The target is the beta subunit of a C-deglycosylation enzyme from Sphingomonadaceae, or possibly one domain of it. The site combines beta strands with neighboring helices and loops, and the binder is a nanobody. Nothing here is measured in a lab: structures and binding effects alike are computed predictions.

Target sequence: MLPAETVIGQSGLVRVDGEIRLGVRLPWYRSLPLSTVFVEALSIDGDPVDPEAITFLYGGDRWTLAELADQTNRFWFVLDEAFLAISHPQLDVGESHVVALTISIFPPYIPGMKRANPQSEALVVHERMAA

Starting nanobody: EVQLVESGGGVVQPGGSLRLSCAASGFKLVYYAMYWYRQAAGIERELIATIVNPRNISYVDSVKGRFTISRDNSENTMYLQMNSLRAEDTGLYYCARTSGFNADILYWGQGTLVTVSS

The predicted pose of the binder on its target:
Amino acid sequence: MLPAETVIGQSGLVRVDGEIRLGVRLPWYRSLPLSTVFVEALSIDGDPVDPEAITFLYGGDRWTLAELADQTNRFWFVLDEAFLAISHPQLDVGESHVVALTISIFPPYIPGMKRANPQSEALVVHERMAA
Amino acid sequence: EVQLVESGGGVVQPGGSLRLSCAASGFKLVYYAMYWYRQAAGIERELIATIVNPRNISYVDSVKGRFTISRDNSENTMYLQMNSLRAEDTGLYYCARTSGFNADILYWGQGTLVTVSS
Repeated sequence: MLPAETVIGQSGLVRVDGEIRLGVRLPWYRSLPLSTVFVEALSIDGDPVDPEAITFLYGGDRWTLAELADQTNRFWFVLDEAFLAISHPQLDVGESHVVALTISIFPPYIPGMKRANPQSEALVVHERMAA
Repeated sequence: EVQLVESGGGVVQPGGSLRLSCAASGFKLVYYAMYWYRQAAGIERELIATIVNPRNISYVDSVKGRFTISRDNSENTMYLQMNSLRAEDTGLYYCARTSGFNADILYWGQGTLVTVSS
């Protein structure tokens, strides 16, 4: 069981059909609408990943990071892993990278609250077969 | 190259209004938390307003109800509407963006001067 404030999911860095994905988790104790989730920053080996290169994957759906703000009725459930698909940089299976990720949340029942959840890990890219 | 350019400052009487603009280039505003700061003479810069997205905006208490932050993603421009201006609002106003790693501010505009005087 990962600590409640962690944002990097159990899958870590994976390559699925040539697409690099980072497993991510909701850093909260209750499920939240996607509109209350903000990917504040992602870096690989100290280099920021362009947010335009990032797509949020959850429950068979894909959104740009900008589109998350509109998902007021799509909930991210606390035990569900989601993924950030990264179109660049490309990463090779077996390589180790330092990944730093911050996901902020704004629980709608606590007006004005923003909770930033930074996490940094050394992760190895694993090949994963598409389900 | 990341650039932020403020405009819209000027001289206004107490109770007046101004609208500041922050034109961004080298990145798209929609993907970043954006900030307004101000600096009075002899004082450190003060954070006054934050926009993460239209559903998450915050203000320092001294400007709540008088100032409104907004952005226009199609023009890649952030705004600060300032109403009911007071002498203590006088200062240099900056827009800012984080580095993308944490809340540290990496990118600043040049500032636009607001003077509130009778």

Residues are numbered sequentially along each chain, not by an antibody scheme. At the start, the nanobody's CDR1 loop lies against the target's helices, CDR2 reaches the target's Phe38 and Phe106, and CDR3 touches its Pro48. Each trial edits the best design so far, called the reference, and is compared with it.

The binder's Arg55, in CDR2, hydrogen-bonds to the backbone of the target's Ala69 and rests on Thr72, while its Phe101, in CDR3, lies against the target's Pro48. Would it bind better or worse after R55T/F101Y? Far worse, the prediction says. The variant has no reliable pose, so its contacts are unknown. Threonine is probably too short to replace arginine, but the two edits cannot be separated here.

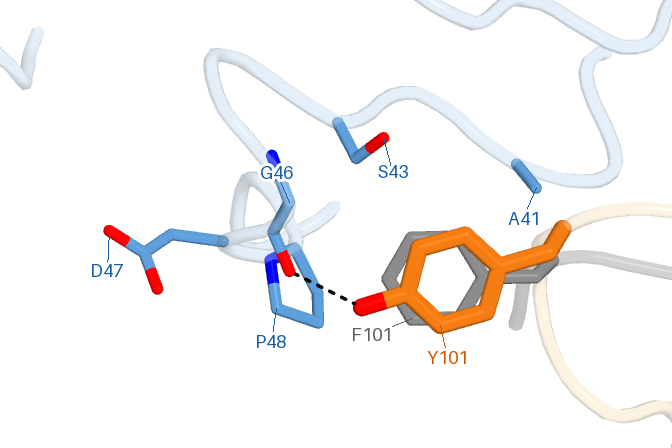
F101Y near the target's Ala41, Ser43 and Pro48, with the old side chain gray, the new one orange and target residues blue. The close-ups each come from a single predicted structure, whose polar contacts are dashed; only those that persist from model to model count as bonds in the text.

The binder's Ala33, in CDR1, only grazes the target's Phe38, and its Gly100, in CDR3, hardly reaches the target's Glu40, Ala41 and Leu42. After A33T/G100R, does it bind more or less avidly? Apparently neither; predicted binding looks unchanged, and the reference stays. Thr33 hydrogen-bonds to the target's Glu40, and Arg100 lies against its Pro48 and Pro51. These contacts may only just repay the cost of taking polar groups out of water.

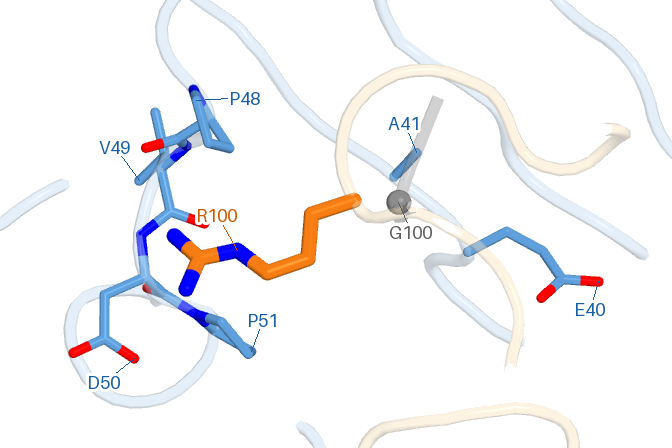
G100R with the target's Glu40, Ala41, Pro48 and Pro51.

Take the binder's Ala33 again, with its faint touch on the target's Phe38. How would you describe the impact of A33P on binding? Strongly negative, by the prediction. No trustworthy pose emerges. Proline restricts the backbone and removes an amide hydrogen, which might unsettle CDR1 in this design, but there are no contacts to confirm that.

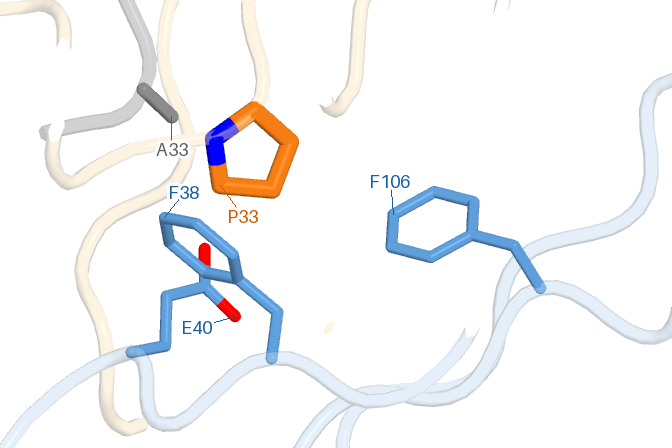
A33P beside the target's Phe38, Glu40 and Phe106.

Tyr31, in CDR1, nestles among the target's helical residues Pro51, Glu52, Leu65 and Ala66. Is Y31L worth making? Probably not; binding is predicted to fall sharply. The variant cannot be placed with confidence. Leucine is hydrophobic too, but it likely lacks the reach and flat face with which tyrosine bridges these helices.

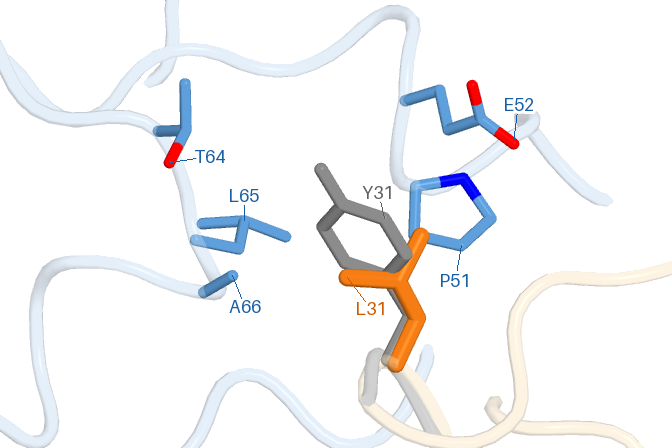
Y31L laid onto the earlier design's pose, with the target's Pro51, Glu52, Leu65 and Ala66.

Suppose you could order F101Y alone, changing only the binder ring that rests on the target's Pro48. Does it bind better or worse than the reference? Worse; predicted binding drops. The pose is uncertain, though the added hydroxyl may be poorly accommodated. The loss is smaller than with R55T/F101Y, suggesting that R55T does harm of its own.

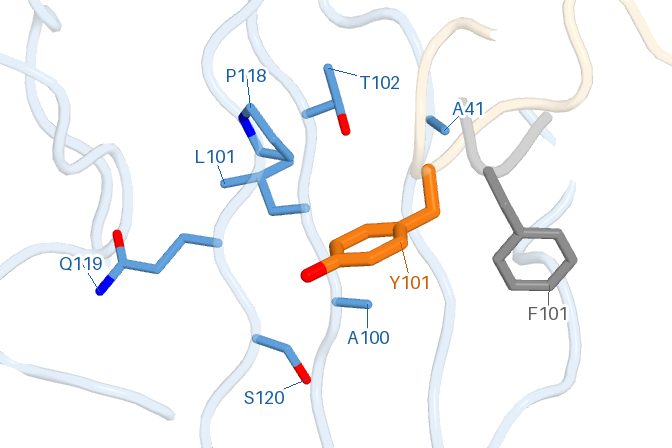
The binder's F101Y with target residues including Ala41, Thr102, Pro118 and Gln119.

Val52, in CDR2, sits against the rings of the target's Phe38 and Phe106. Would the nanobody bind better or worse after V52I? Much worse, according to the prediction, and with no dependable pose. Isoleucine adds only one carbon, so the likely lesson is that this spot has little room to spare.

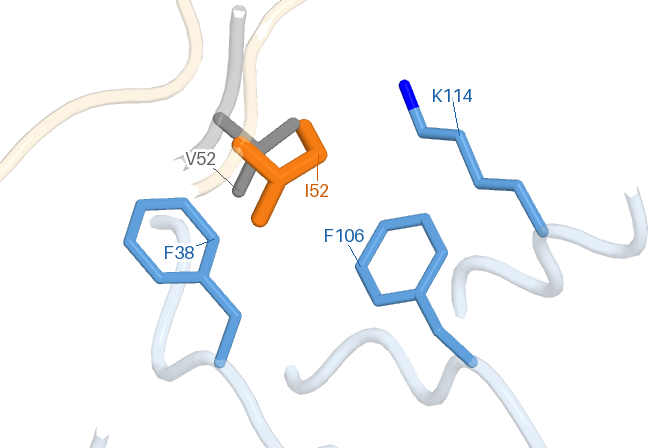
V52I with the target's Phe38, Phe106 and Lys114.

The binder's Tyr35 skims the target's Glu40 and Lys114, while its Val52 meets that same aromatic pair. After Y35W/V52G, does it bind more or less avidly? Far less avidly, as modelled. No clear binding arrangement appears. Glycine would remove valine's packing, and tryptophan could crowd its neighbors; either or both may be responsible.

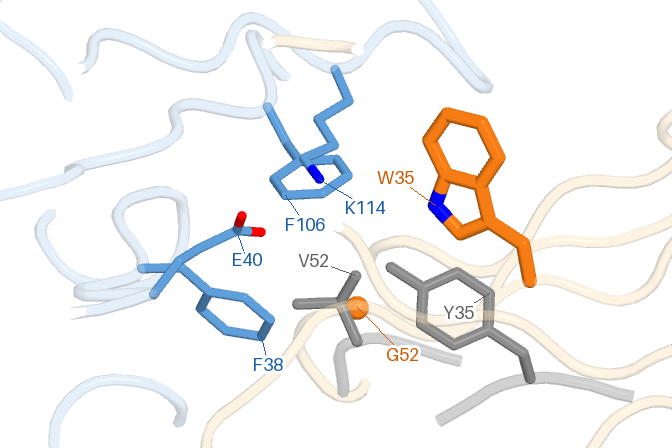
Y35W/V52G with the target's Phe38, Glu40, Phe106 and Lys114.

Lys28, in CDR1, lies along the target's Glu52 and forms a salt bridge with it. What is the impact of K28S on binding? Most likely negative, with a large predicted loss. The resulting pose is unreliable, but serine is short and uncharged, so losing the salt bridge is a plausible cause.

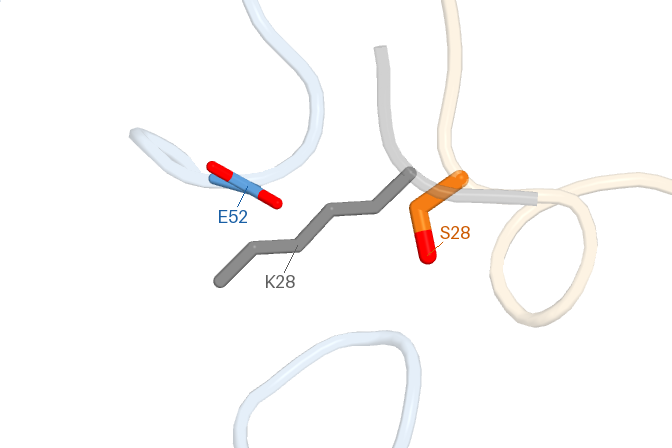
K28S and the target's Glu52.

The binder still has Arg55 on the target's Ala69 and Thr72, and Phe101 on the target's Pro48. Is R55E/F101L worth it? Probably not; a steep fall in binding is expected. There is no convincing pose to inspect. Glutamate reverses the charge and cannot donate arginine's hydrogen bond, although this trial alone cannot assign blame between the edits.

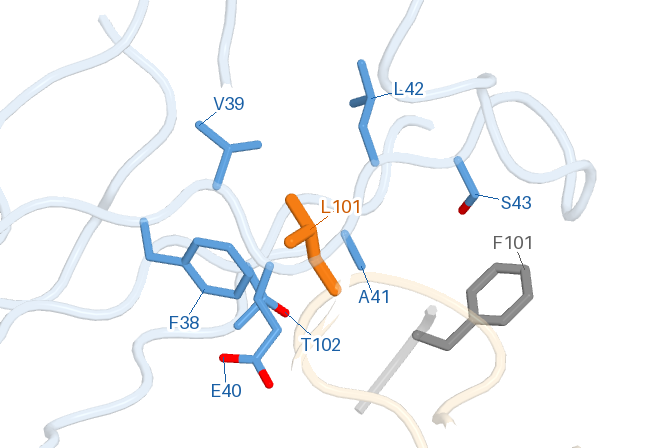
F101L laid onto the earlier design's pose, beside the target's strand from Phe38 to Ser43.

Ala33 of the binder just brushes the target's Phe38, and Asn56, in CDR2, touches the target's Phe106. If you ordered A33P/N56Y, would it bind better or worse than the reference? Better; predicted binding improves greatly, and this becomes the reference. Pro33 presses against the target's Phe38 and Glu40. Tyr56 spreads over the target's Phe106, Gly112, Met113 and Lys114, hydrogen-bonding to the backbone of Gly112. The binder's Arg55 also shifts from the target's Thr72 to Ser35.

Since A33P alone fares badly, N56Y evidently makes the difference, perhaps by anchoring a pose in which proline fits. N56Y is not tried alone, so whether proline now helps or is merely tolerated remains open.

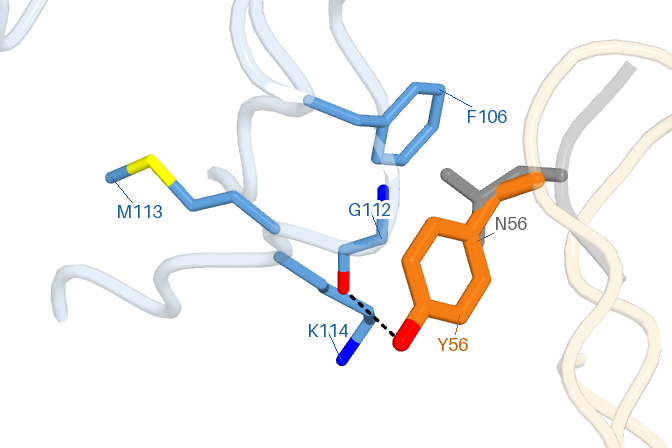
N56Y with the target's Phe106, Gly112, Met113 and Lys114.

In this reference, the binder's Arg55 rests on the target's Ser35 and Phe106, and its Phe101 on the target's Ala41 and Ser43. Would it bind better or worse after R55K/F101L? Far worse, the calculation suggests, with no well-defined pose. Lysine keeps the charge but lacks arginine's flat guanidinium group, which may matter beside an aromatic ring. This pair by itself does not show which edit is at fault.

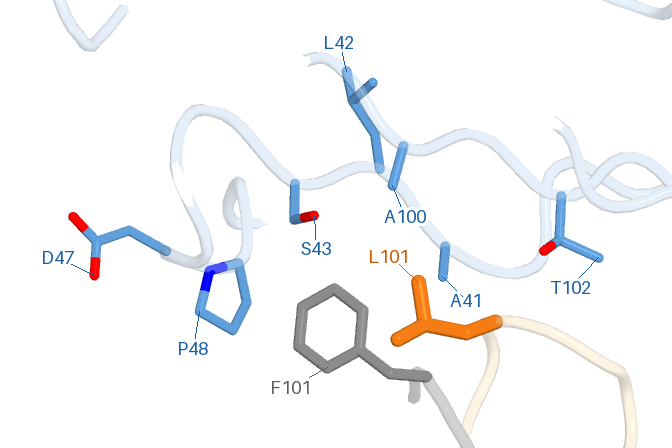
F101L with the target's Ala41, Leu42, Ser43, Asp47 and Pro48.

Tyr32, in CDR1, leans on the target's Pro51. After Y32L, does the nanobody hold the target more or less avidly? Much less avidly, it seems from the prediction. Its placement becomes doubtful. Aromatic rings stack well against proline, and branched leucine probably cannot reproduce that fit.

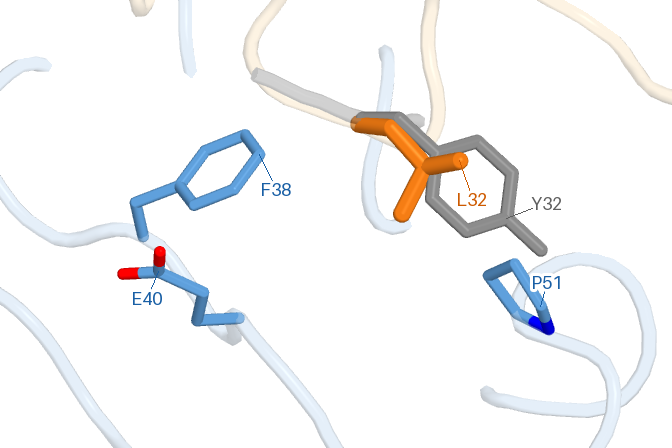
Y32L laid onto the earlier design's pose, with the target's Phe38, Glu40 and Pro51.

The binder's Phe101 remains against the target's Ala41 and Ser43. How would you describe the impact of F101L by itself? Positive, most likely: predicted binding improves, and the edit joins the reference. Leu101 settles on the target's Pro48, where a smaller hydrophobic side chain may fit more easily. The result also points to R55K as the damaging half of R55K/F101L, so positive charge alone seems insufficient at position 55.

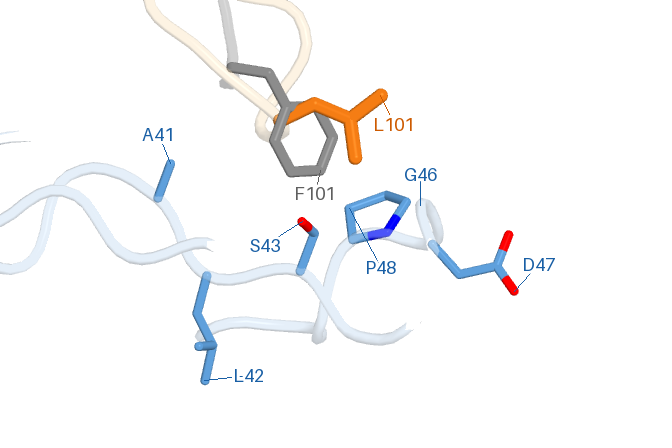
F101L with the target's Ala41, Ser43, Gly46 and Pro48.

Val30, in CDR1, contacts the target's Ala66, and Asn53, in CDR2, contacts the target's Ala69 and Phe106. Is V30Y/N53M worth making? Probably not; binding is predicted to fall a long way, and the reference stands. No credible pose is found. Both edits put larger side chains at existing contacts, so crowding is possible, but neither is tested separately.

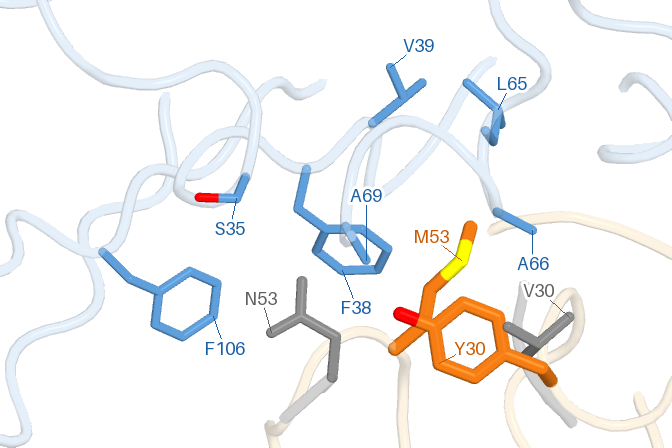
V30Y/N53M with the target's Ser35, Phe38, Ala66, Ala69 and Phe106.

Gly100, in CDR3, makes only glancing contact with the target's Ala41, Leu42 and Pro48. Before ordering G100F, would you expect it to bind better or worse than the reference? Better; computed binding improves by a wide margin, and the edit is kept. Phe100 tucks in among the target's Val39, Glu40, Ala41, Leu42, Val49, Pro51 and Ile54, and its backbone hydrogen-bonds to that of Leu42. Next door, the binder's Leu101 gains contact with the target's Gly46.

The ring appears to fill a largely hydrophobic hollow that glycine leaves empty. Arginine at this position, tried alongside A33T, reaches the two prolines with no net gain, which suggests that bulk alone is not enough.

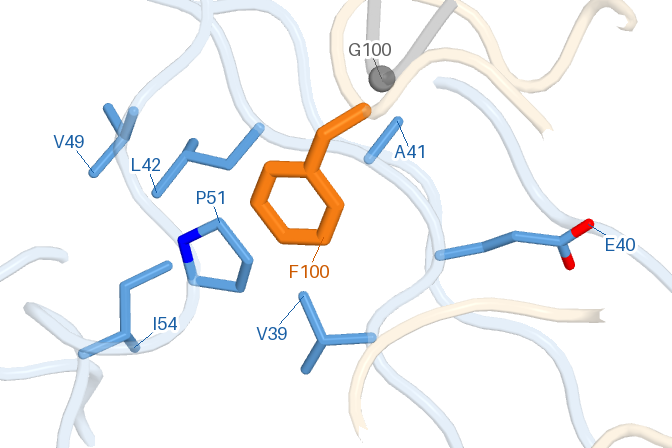
G100F with the target's Val39, Leu42, Val49, Pro51 and Ile54.

The best design overall carries A33P/N56Y/G100F/F101L. It is predicted to bind far better than the starting nanobody, with a confidently modelled interface.

Final sequence: EVQLVESGGGVVQPGGSLRLSCAASGFKLVYYPMYWYRQAAGIERELIATIVNPRYISYVDSVKGRFTISRDNSENTMYLQMNSLRAEDTGLYYCARTSFLNADILYWGQGTLVTVSS

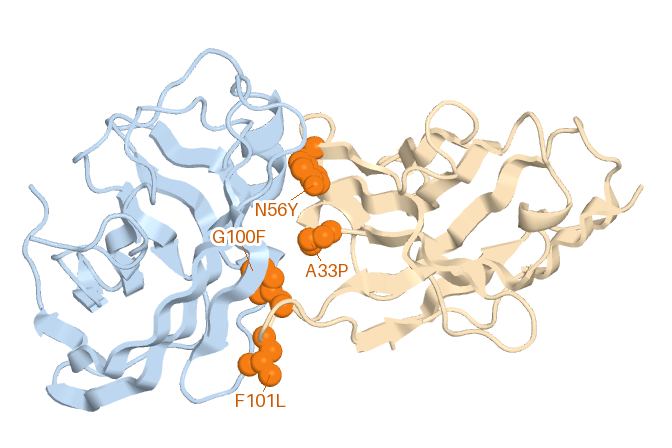
The whole final complex, with the target pale blue, the binder pale orange and side chains that differ from the start as orange spheres.

For this target, the predictions favor aromatic side chains at two binder positions: Phe100 in the hollow lined by the target's Val39, Leu42, Val49 and Ile54, and Tyr56 across the target's Phe106, Met113 and Lys114. At binder position 101, they prefer leucine to phenylalanine beside the target's Pro48, and disfavor tyrosine. The binder's Pro33 is supported only in company with Tyr56.

They also favor keeping CDR1's hold on the helices, with positively charged Lys28 facing the target's Glu52 and the rings of Tyr31 and Tyr32 on the target's Pro51. In CDR2, they favor compact Val52 against the target's Phe38 and Phe106, and arginine at 55. The changes to avoid, as modelled, are swapping those tyrosines for leucine, removing the salt bridge, enlarging Val52 even slightly, replacing Arg55 even with lysine, and enlarging Val30 and Asn53 together.